A minibinder on the helical face of THEM6

The binder covered a largely helical surface of Protein THEM6 from Clupeocephala, where phenylalanine rings lay among charged side chains. It was 77 residues long and met this surface with two helices.

Target sequence: MCHMNNARYLRECDFARFSLYTRNGVFKAVRALRASMVVAATTIRYRRALCIGEGYELRSRIVTWDDKAFYLEQRFVSKKDGLVCAVMYCKQSVIRCSPDQIMQHLCKRKVQCPEFPEDLQHWVNFISASSQALRAESGLEDKNK

Starting binder: DDERRRRRREMVREAVLMLQDLLEDRGINVRIRARLDDDDPDTVIATIVVNGRVRRMRMSFEDFMYFILDMLNALAQ

The predicted pose of the binder on its target:
């Protein structure tokens, strides 16, 4: 039995985020504000393999945001047994404006971001620590010239 | 079914608008138009104009959307 490969999960998530942003008006706001978005980071956990042809539902939602990015959760839920087969977080960076500006455009008022779930906060901290380490490597290299 | 077709048309329209805005902002002289095929709702007909040269392509809806996603990601930087 063939299983959905890891690259397919990521492609399905890309597609689902595009669909979500079309439906919820985020793309219209991004265009109105002359901004853009890029995927800055993803993390995916595989809990059970989905067989090729197995029915599933890909559930996507914006969990929260900070001053630079939206954070999304995307879940592959099997229609066969209702199990969450894979879970992804996506950091969607906003360029030339901020998530607060997008949300204010959409909601016609200032909107408080939800609190970060504990696991998402740990992942954000991981990204920050990794970026700091890479910058330190560059600084050390510069000092040795 | 009818809802699925309507949603696909909306996605194609939004995709073209997003891409065209980025191309214009970058000063890239490329125009793109696209629509779902009336007779095959899983097919997109795209027209790309580069420096006055016109290319018309038929591709699956999935391939079109991945093309757009790749272009948006490349141009967002």
């Amino acid at each position: 039995m063939c299983h959905m490969n890891n690259a397919r999960y990521l492609r399905e998530c890309d597609f689902a985020r595009f669909s979500l942003y079309t439906r919820n008006g985020v793309f219209k706001a991004v265009r109105a504000l002359r901004a853009s978005m890029v995927v800055a980071a993803t993390t995916i956990r595989y809990r059970r393999a989905l067989c090729i042809g197995e029915g599933y539902e890909l559930r996507s939602r914006i969990v929260t945001w900070d001053d630079k990015a939206f954070y999304l959760e995307q879940r592959f839920v099997s229609k066969k047994d209702g199990l969450v087969c894979a879970v992804m977080y996506c950091k969607q960076s906003v360029i030339r404006c901020s998530p607060d500006q997008i949300m204010q455009h959409l909601c016609k008022r200032k909107v408080q971001c939800p609190e970060f779930p504990e696991d998402l906060q740990h992942w954000v901290n991981f990204i920050s620590a990794s970026s700091q380490a890479l910058r330190a490597e560059s600084g050390l290299e510069d000092k040795n010239k | 079914d009818d809802e699925r077709r309507r949603r696909r048309r909306e996605m194609v329209r939004e995709a073209v608008l997003m891409l065209q805005d980025l191309l214009e902002d970058r000063g890239i002289n490329v125009r793109i138009r696209a629509r779902l095929d009336d007779d095959d709702p899983d097919t997109v007909i795209a027209t790309i104009v580069v420096n006055g040269r016109v290319r018309r392509m038929r591709m699956s809806f999935e391939d079109f959307m991945y093309f757009i996603l790749d272009m948006l990601n490349a141009l967002a930087q």

All structures and effects described here were computed from models of the interface, not measured. Each round mutated the template, the best design up to that point, and was compared with it.

The first round made Ile48→Val, on a binder strand with no lasting target contact. Predicted binding was essentially unchanged, and the starting design remained the template. Valine also made no steady contact, so the missing methyl group probably mattered little.

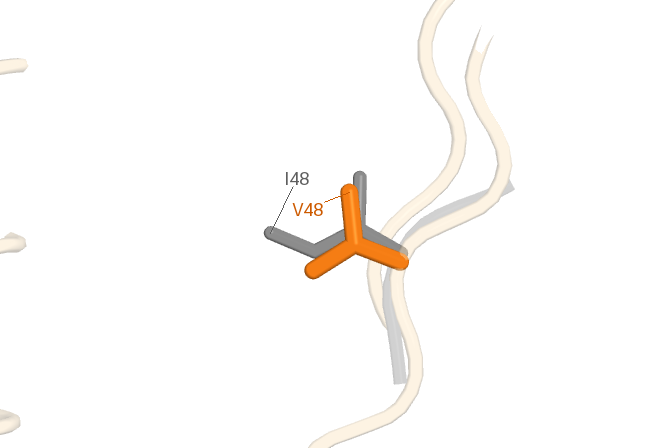
Ile48→Val, with the old side chain gray and the new one orange; target residues, blue in the close-ups, are too distant to appear here. Here and below, any dashes link polar atoms that lie close in one sampled model; only those that persist from model to model count as bonds in the text.

Next came Met11→Leu + Leu17→Met + Ile68→Tyr. Met11 had rested against the target's Phe15, Ser19 and Thr22, and Leu17 against its Arg31, while Ile68 had no stable partner. The variant was a much poorer predicted binder. The pose shifted, Leu11 kept only Ser19, and Met17 lost Arg31. Tyr68 reached the target's Thr22 and Phe27, apparently without making up for those losses.

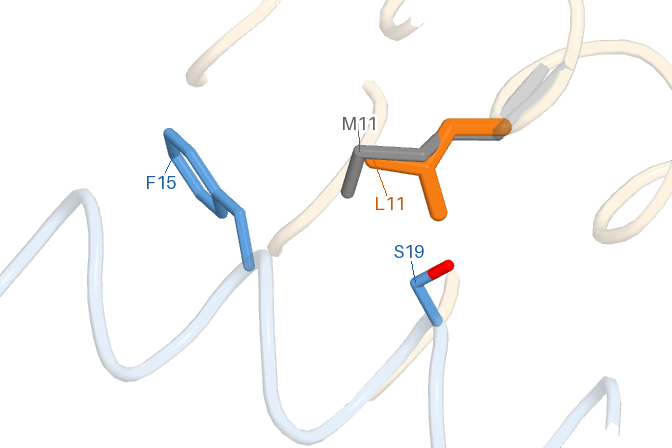
Met11→Leu near target Phe15 and Ser19, with the old binder laid onto the new pose.

Glu14→Lys reversed a charge that had paired with the target's Lys28, on a side chain lying against its Thr22 and Phe27. This was predicted to impair binding severely. No reliable placement of the binder emerged, plausibly because lysine was repelled by the target's nearby Lys28 and Arg31.

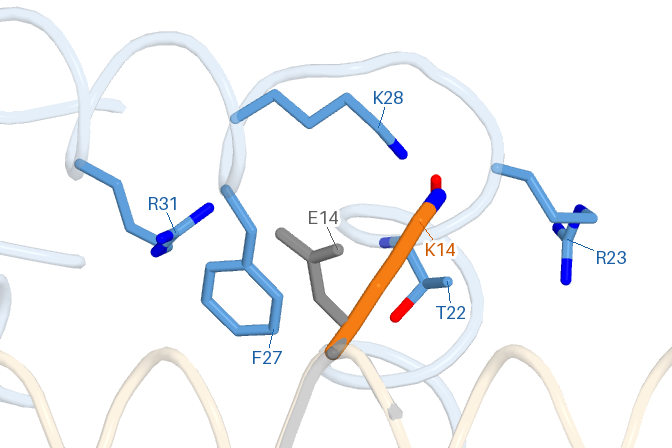
Glu14→Lys, laid onto the earlier pose, among target Thr22, Arg23, Phe27, Lys28 and Arg31.

Leu17→Ile altered a side chain that leaned on the target's Arg31. It underperformed in silico and was dropped. Isoleucine still touched Arg31, so the contacts offered no explanation, although branching next to the backbone generally suits a helix less well.

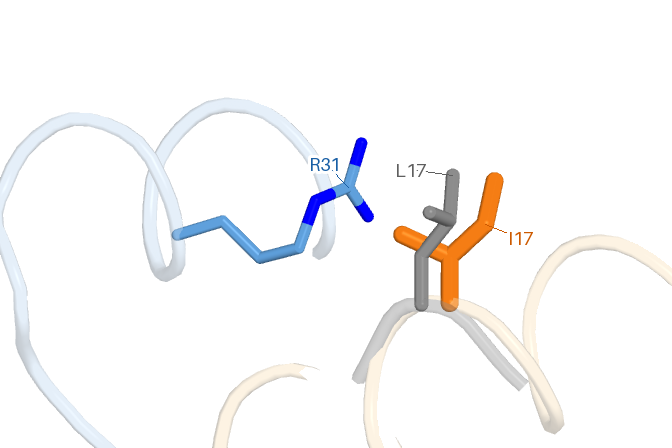
Leu17→Ile beside target Arg31.

With Leu22→Asp, an acid replaced a residue that only grazed the target's Ser36 and Arg96. The prediction came out about level, and the template stood. Asp22 formed a salt bridge with Arg96, but gains and losses elsewhere may have cancelled any benefit.

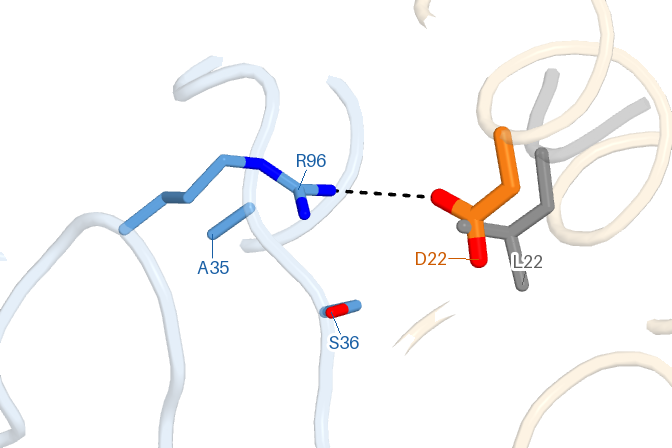
Leu22→Asp near target Ala35, Ser36 and Arg96.

Glu62→Arg changed a residue that bridged to the target's Arg8 but also sat near its like-charged Glu12. The mutation was predicted to improve binding and entered the template. Arg62 paired with Glu12 and lay against the target's Phe15, probably turning a repulsion into an attraction while covering the ring.

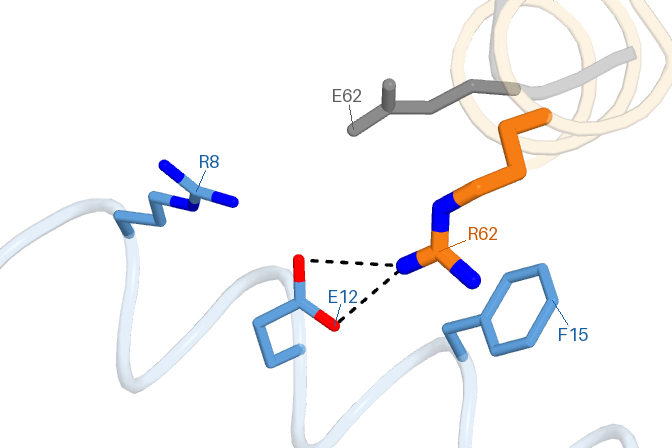
Glu62→Arg with target Arg8, Glu12 and Phe15.

Glu14→Asp shortened an acid that now touched the target's Phe18 and Phe27 and paired with its Arg31. The variant came out ahead in the prediction and became the template. Asp14 kept both rings and exchanged the salt bridge for a hydrogen bond to the target's Thr22, suggesting that a shorter reach suited this spot.

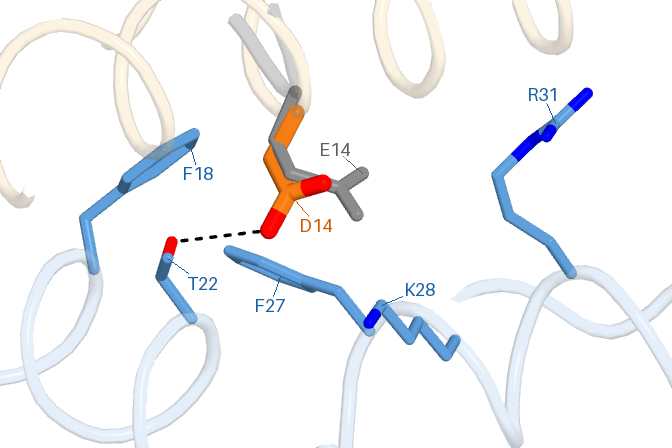
Glu14→Asp among target Phe18, Thr22, Phe27, Lys28 and Arg31.

In Glu10→Asp + Leu17→Met + Arg62→Leu, the outgoing residues had, respectively, brushed the target's Thr22, leaned on its Arg31, and engaged its Glu12 and Phe15. The combination fell far behind in the prediction. Asp10 and Met17 kept their contacts, while Leu62 retained Phe15 alone. The lost salt bridge was a likely cause, though it was not tested separately.

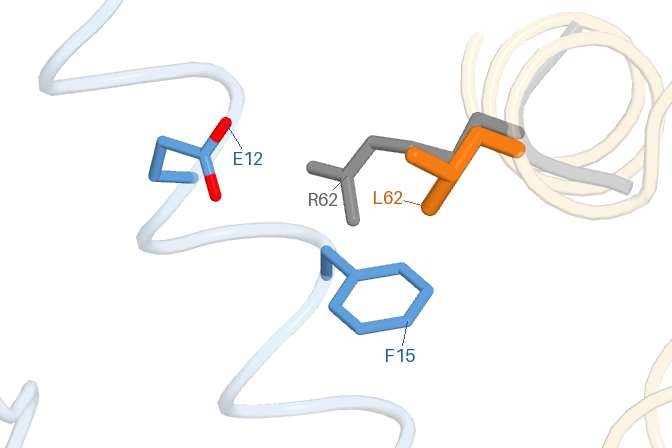
Arg62→Leu beside target Glu12 and Phe15.

Ala15→Gly removed a methyl group that touched the target's Phe18. Predicted binding hardly moved, and the template was kept. Glycine made only glancing contact, but the binder's Ile68 now met the ring, perhaps compensating.

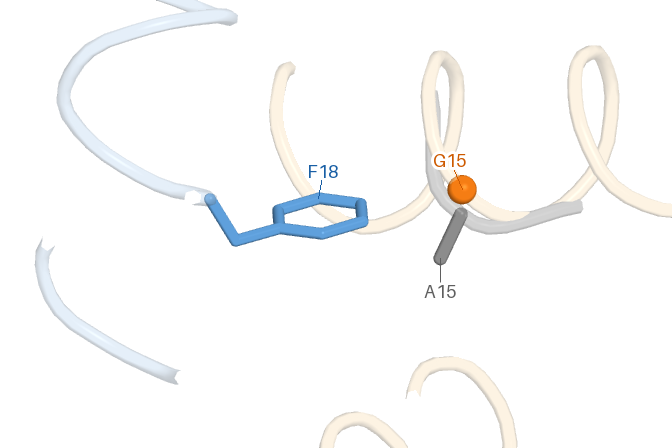
Ala15→Gly next to target Phe18.

Tyr66→Ser took away a ring that lay against the target's Arg11 and Phe15 and hydrogen-bonded to its Glu12. The result was a better predicted binder, which became the template. Ser66 hydrogen-bonded to Arg11. Since several contacts with target rings disappeared, the gain was not readily explained; a small polar group may simply have fitted more easily.

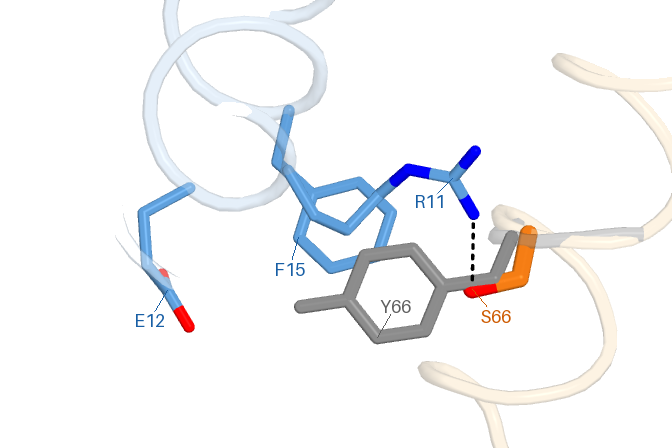
Tyr66→Ser with target Arg11, Glu12 and Phe15.

The following round combined Leu69→Arg + Asp70→Glu + Gln77→His. Leu69 had covered the target's Asp14 and Phe15, Asp70 had paired with its Arg11, and Gln77 had skimmed its Ile95. The variant underperformed badly in silico. Arg69 bridged to the target's Asp14 but left Phe15, Glu70 lost Arg11, and His77 met the target's Val38. The new contacts seemingly could not replace the old ones.

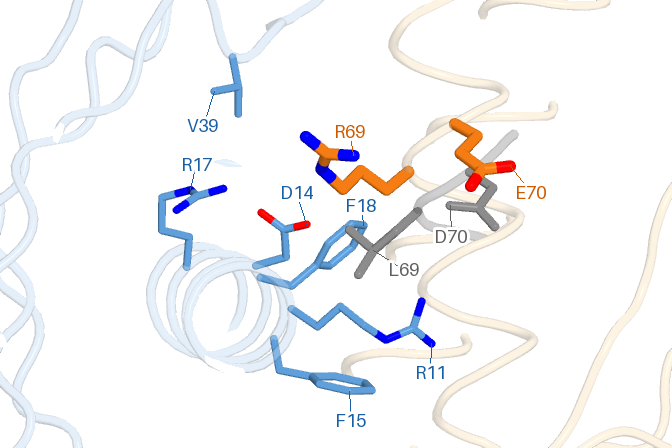
Leu69→Arg + Asp70→Glu near target Arg11, Asp14, Phe15 and Phe18.

Arg7→Phe + Ala15→Gly + Met18→Leu involved residues that touched, in turn, the target's Arg23, its Phe18, and its Phe27 and Arg31. Together they outperformed the template in silico, and all were carried forward. Phe7 spread across the target's Ser19, Thr22 and Arg23, Gly15 scarcely reached Phe18, and Leu18 kept methionine's partners. The binder's Asp14 also paired with target Lys28. Broader coverage and one less positive charge beside Arg23 may have helped, but no single mutation could be credited.

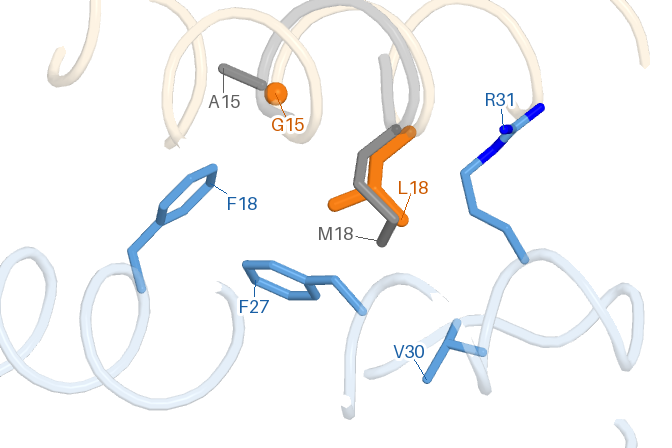
Met18→Leu + Ala15→Gly near target Phe18, Phe27, Val30 and Arg31.

Ala76→Val enlarged a residue in faint contact with the target's Met37, Val38 and Ile95. It made no appreciable difference to predicted binding and was not kept. Valine settled against Val38, a contact possibly too peripheral to matter.

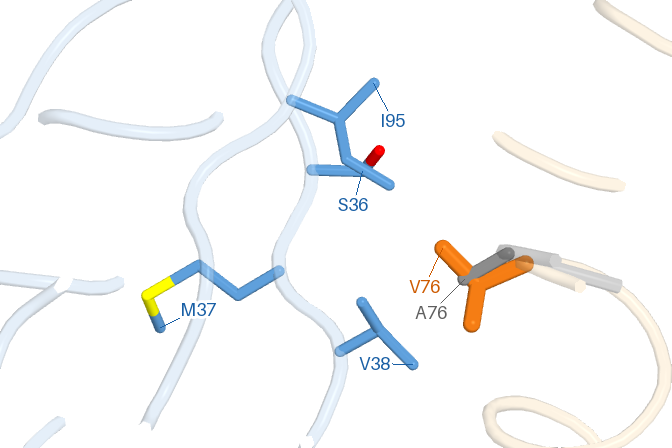
Ala76→Val by target Ser36, Met37, Val38 and Ile95.

Gln77→Tyr replaced the binder's terminal residue, which just reached the target's Val38. Variant and template were roughly tied in the prediction, so the template stayed. Tyrosine found no lasting partner, as might be expected at a loose chain end.

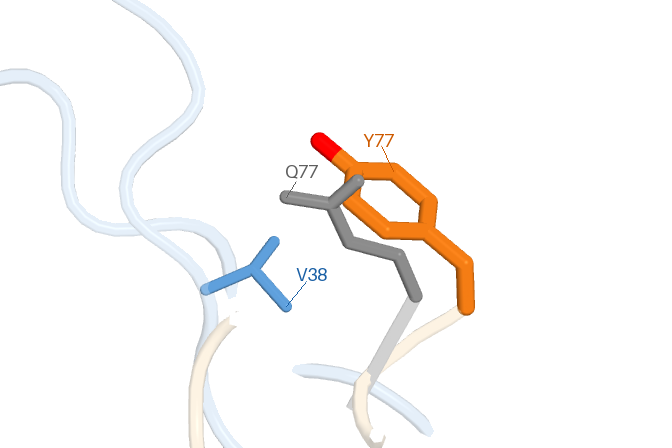
Gln77→Tyr near target Val38.

Another round made Leu17→Phe + Arg62→Lys + Ile68→Met. Leu17 had touched the target's Arg31, Arg62 its Glu12 and Phe15 (close to the like-charged Arg8), and Ile68 its Phe18. This set was predicted to impair binding greatly. Phe17 and Met68 kept their partners, but Lys62 held none, and the binder's salt bridges to target Lys28 and Arg31 vanished. Positive charge alone may not suffice at position 62, though the other mutations could share the blame.

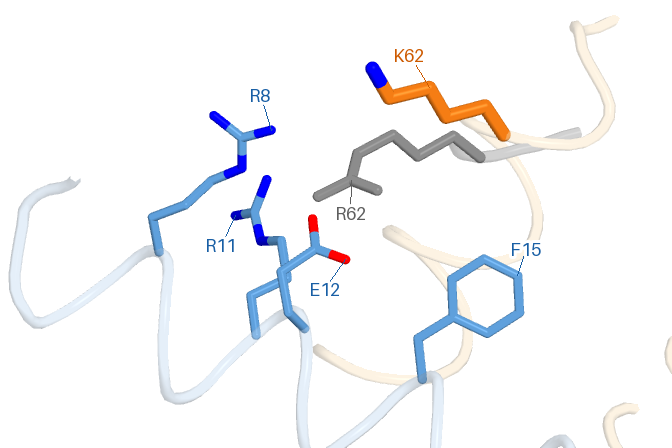
Arg62→Lys with target Arg8, Arg11, Glu12 and Phe15.

Leu18→Phe changed a binder side chain nestled against the target's Phe27 and Arg31. The variant was a far poorer predicted binder. The ring kept both neighbours and added the target's Val30, yet the binder's Asp14 lost its bridge to Lys28. The extra bulk may have disturbed the surrounding fit.

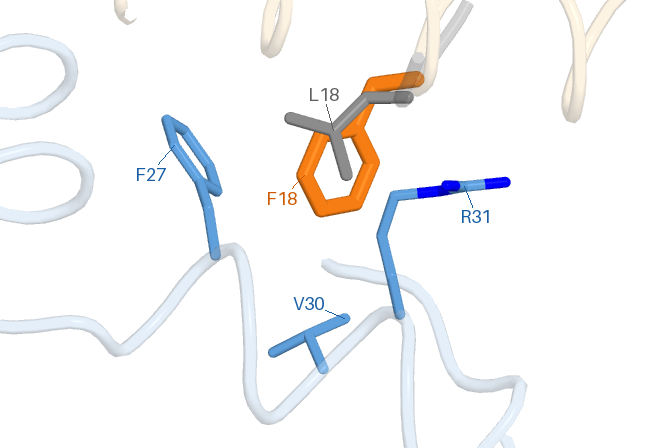
Leu18→Phe against target Phe27, Val30 and Arg31.

In Glu10→Asn + Gly15→Val + Ile68→Phe, the original residues had lightly touched the target's Thr22, skimmed its Phe18, and rested on that same ring, respectively. The variant came out behind in the prediction. Asn10 remained marginal and Val15 pressed on Phe18, while Phe68 lost steady contact. The binder's Phe7 and Met11 slipped off Thr22, suggesting that the larger side chains had displaced the first helix.

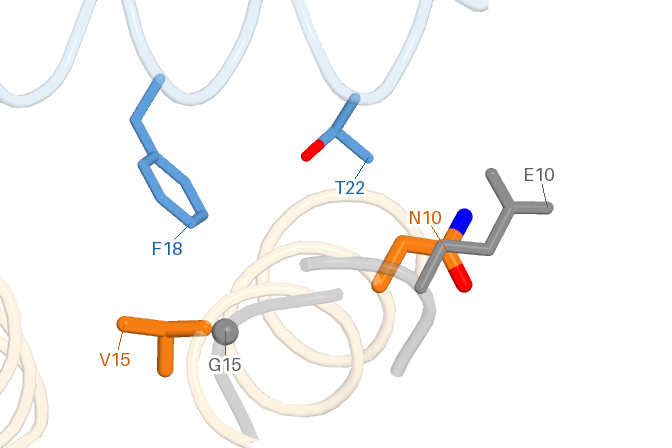
Gly15→Val + Glu10→Asn near target Phe18 and Thr22.

The best design overall carried Arg7→Phe + Glu14→Asp + Ala15→Gly + Met18→Leu + Glu62→Arg + Tyr66→Ser. It was a far better predicted binder than the starting design, with a confidently modelled interface.

Final binder: DDERRRFRREMVRDGVLLLQDLLEDRGINVRIRARLDDDDPDTVIATIVVNGRVRRMRMSFRDFMSFILDMLNALAQ

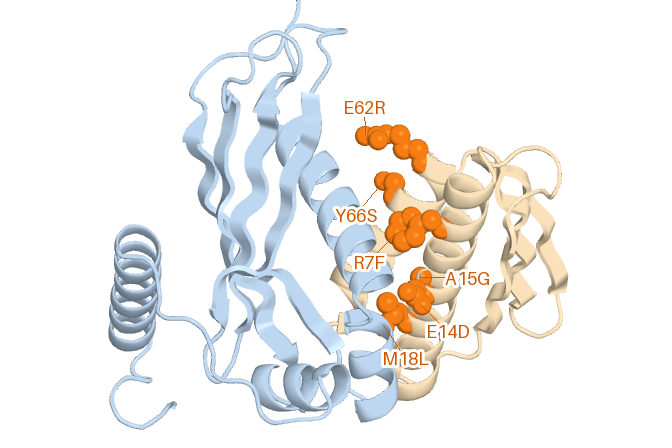
The final complex, with the target pale blue, the binder pale orange, and side chains that differ from the start as orange spheres.

The predictions favored nonpolar cover for the target's rings, bordered by matched charges. On the binder's first helix, Phe7 and Met11 covered the target's Ser19 and Thr22, Leu18 met its Phe27, and Leu17 its Arg31. Position 14 was best served by a short acid near target Thr22 and Lys28, while the binder's Asp21 and Asp25 paired with target Arg31 and Arg96. On the second helix, Met65, Ile68 and Leu69 shared the target's Phe15 and Phe18. Arginine was favored at position 62, facing target Glu12, and the small, polar Ser66 joined Asp70 at target Arg11.

The predictions disfavored lysine at binder position 14, isoleucine at 17 and phenylalanine at 18. Less certainly, because the mutations came in groups, they argued against replacing Arg62 or adding bulk at 15 and 68. Single mutations at binder positions 22, 48, 76 and 77 made little predicted difference.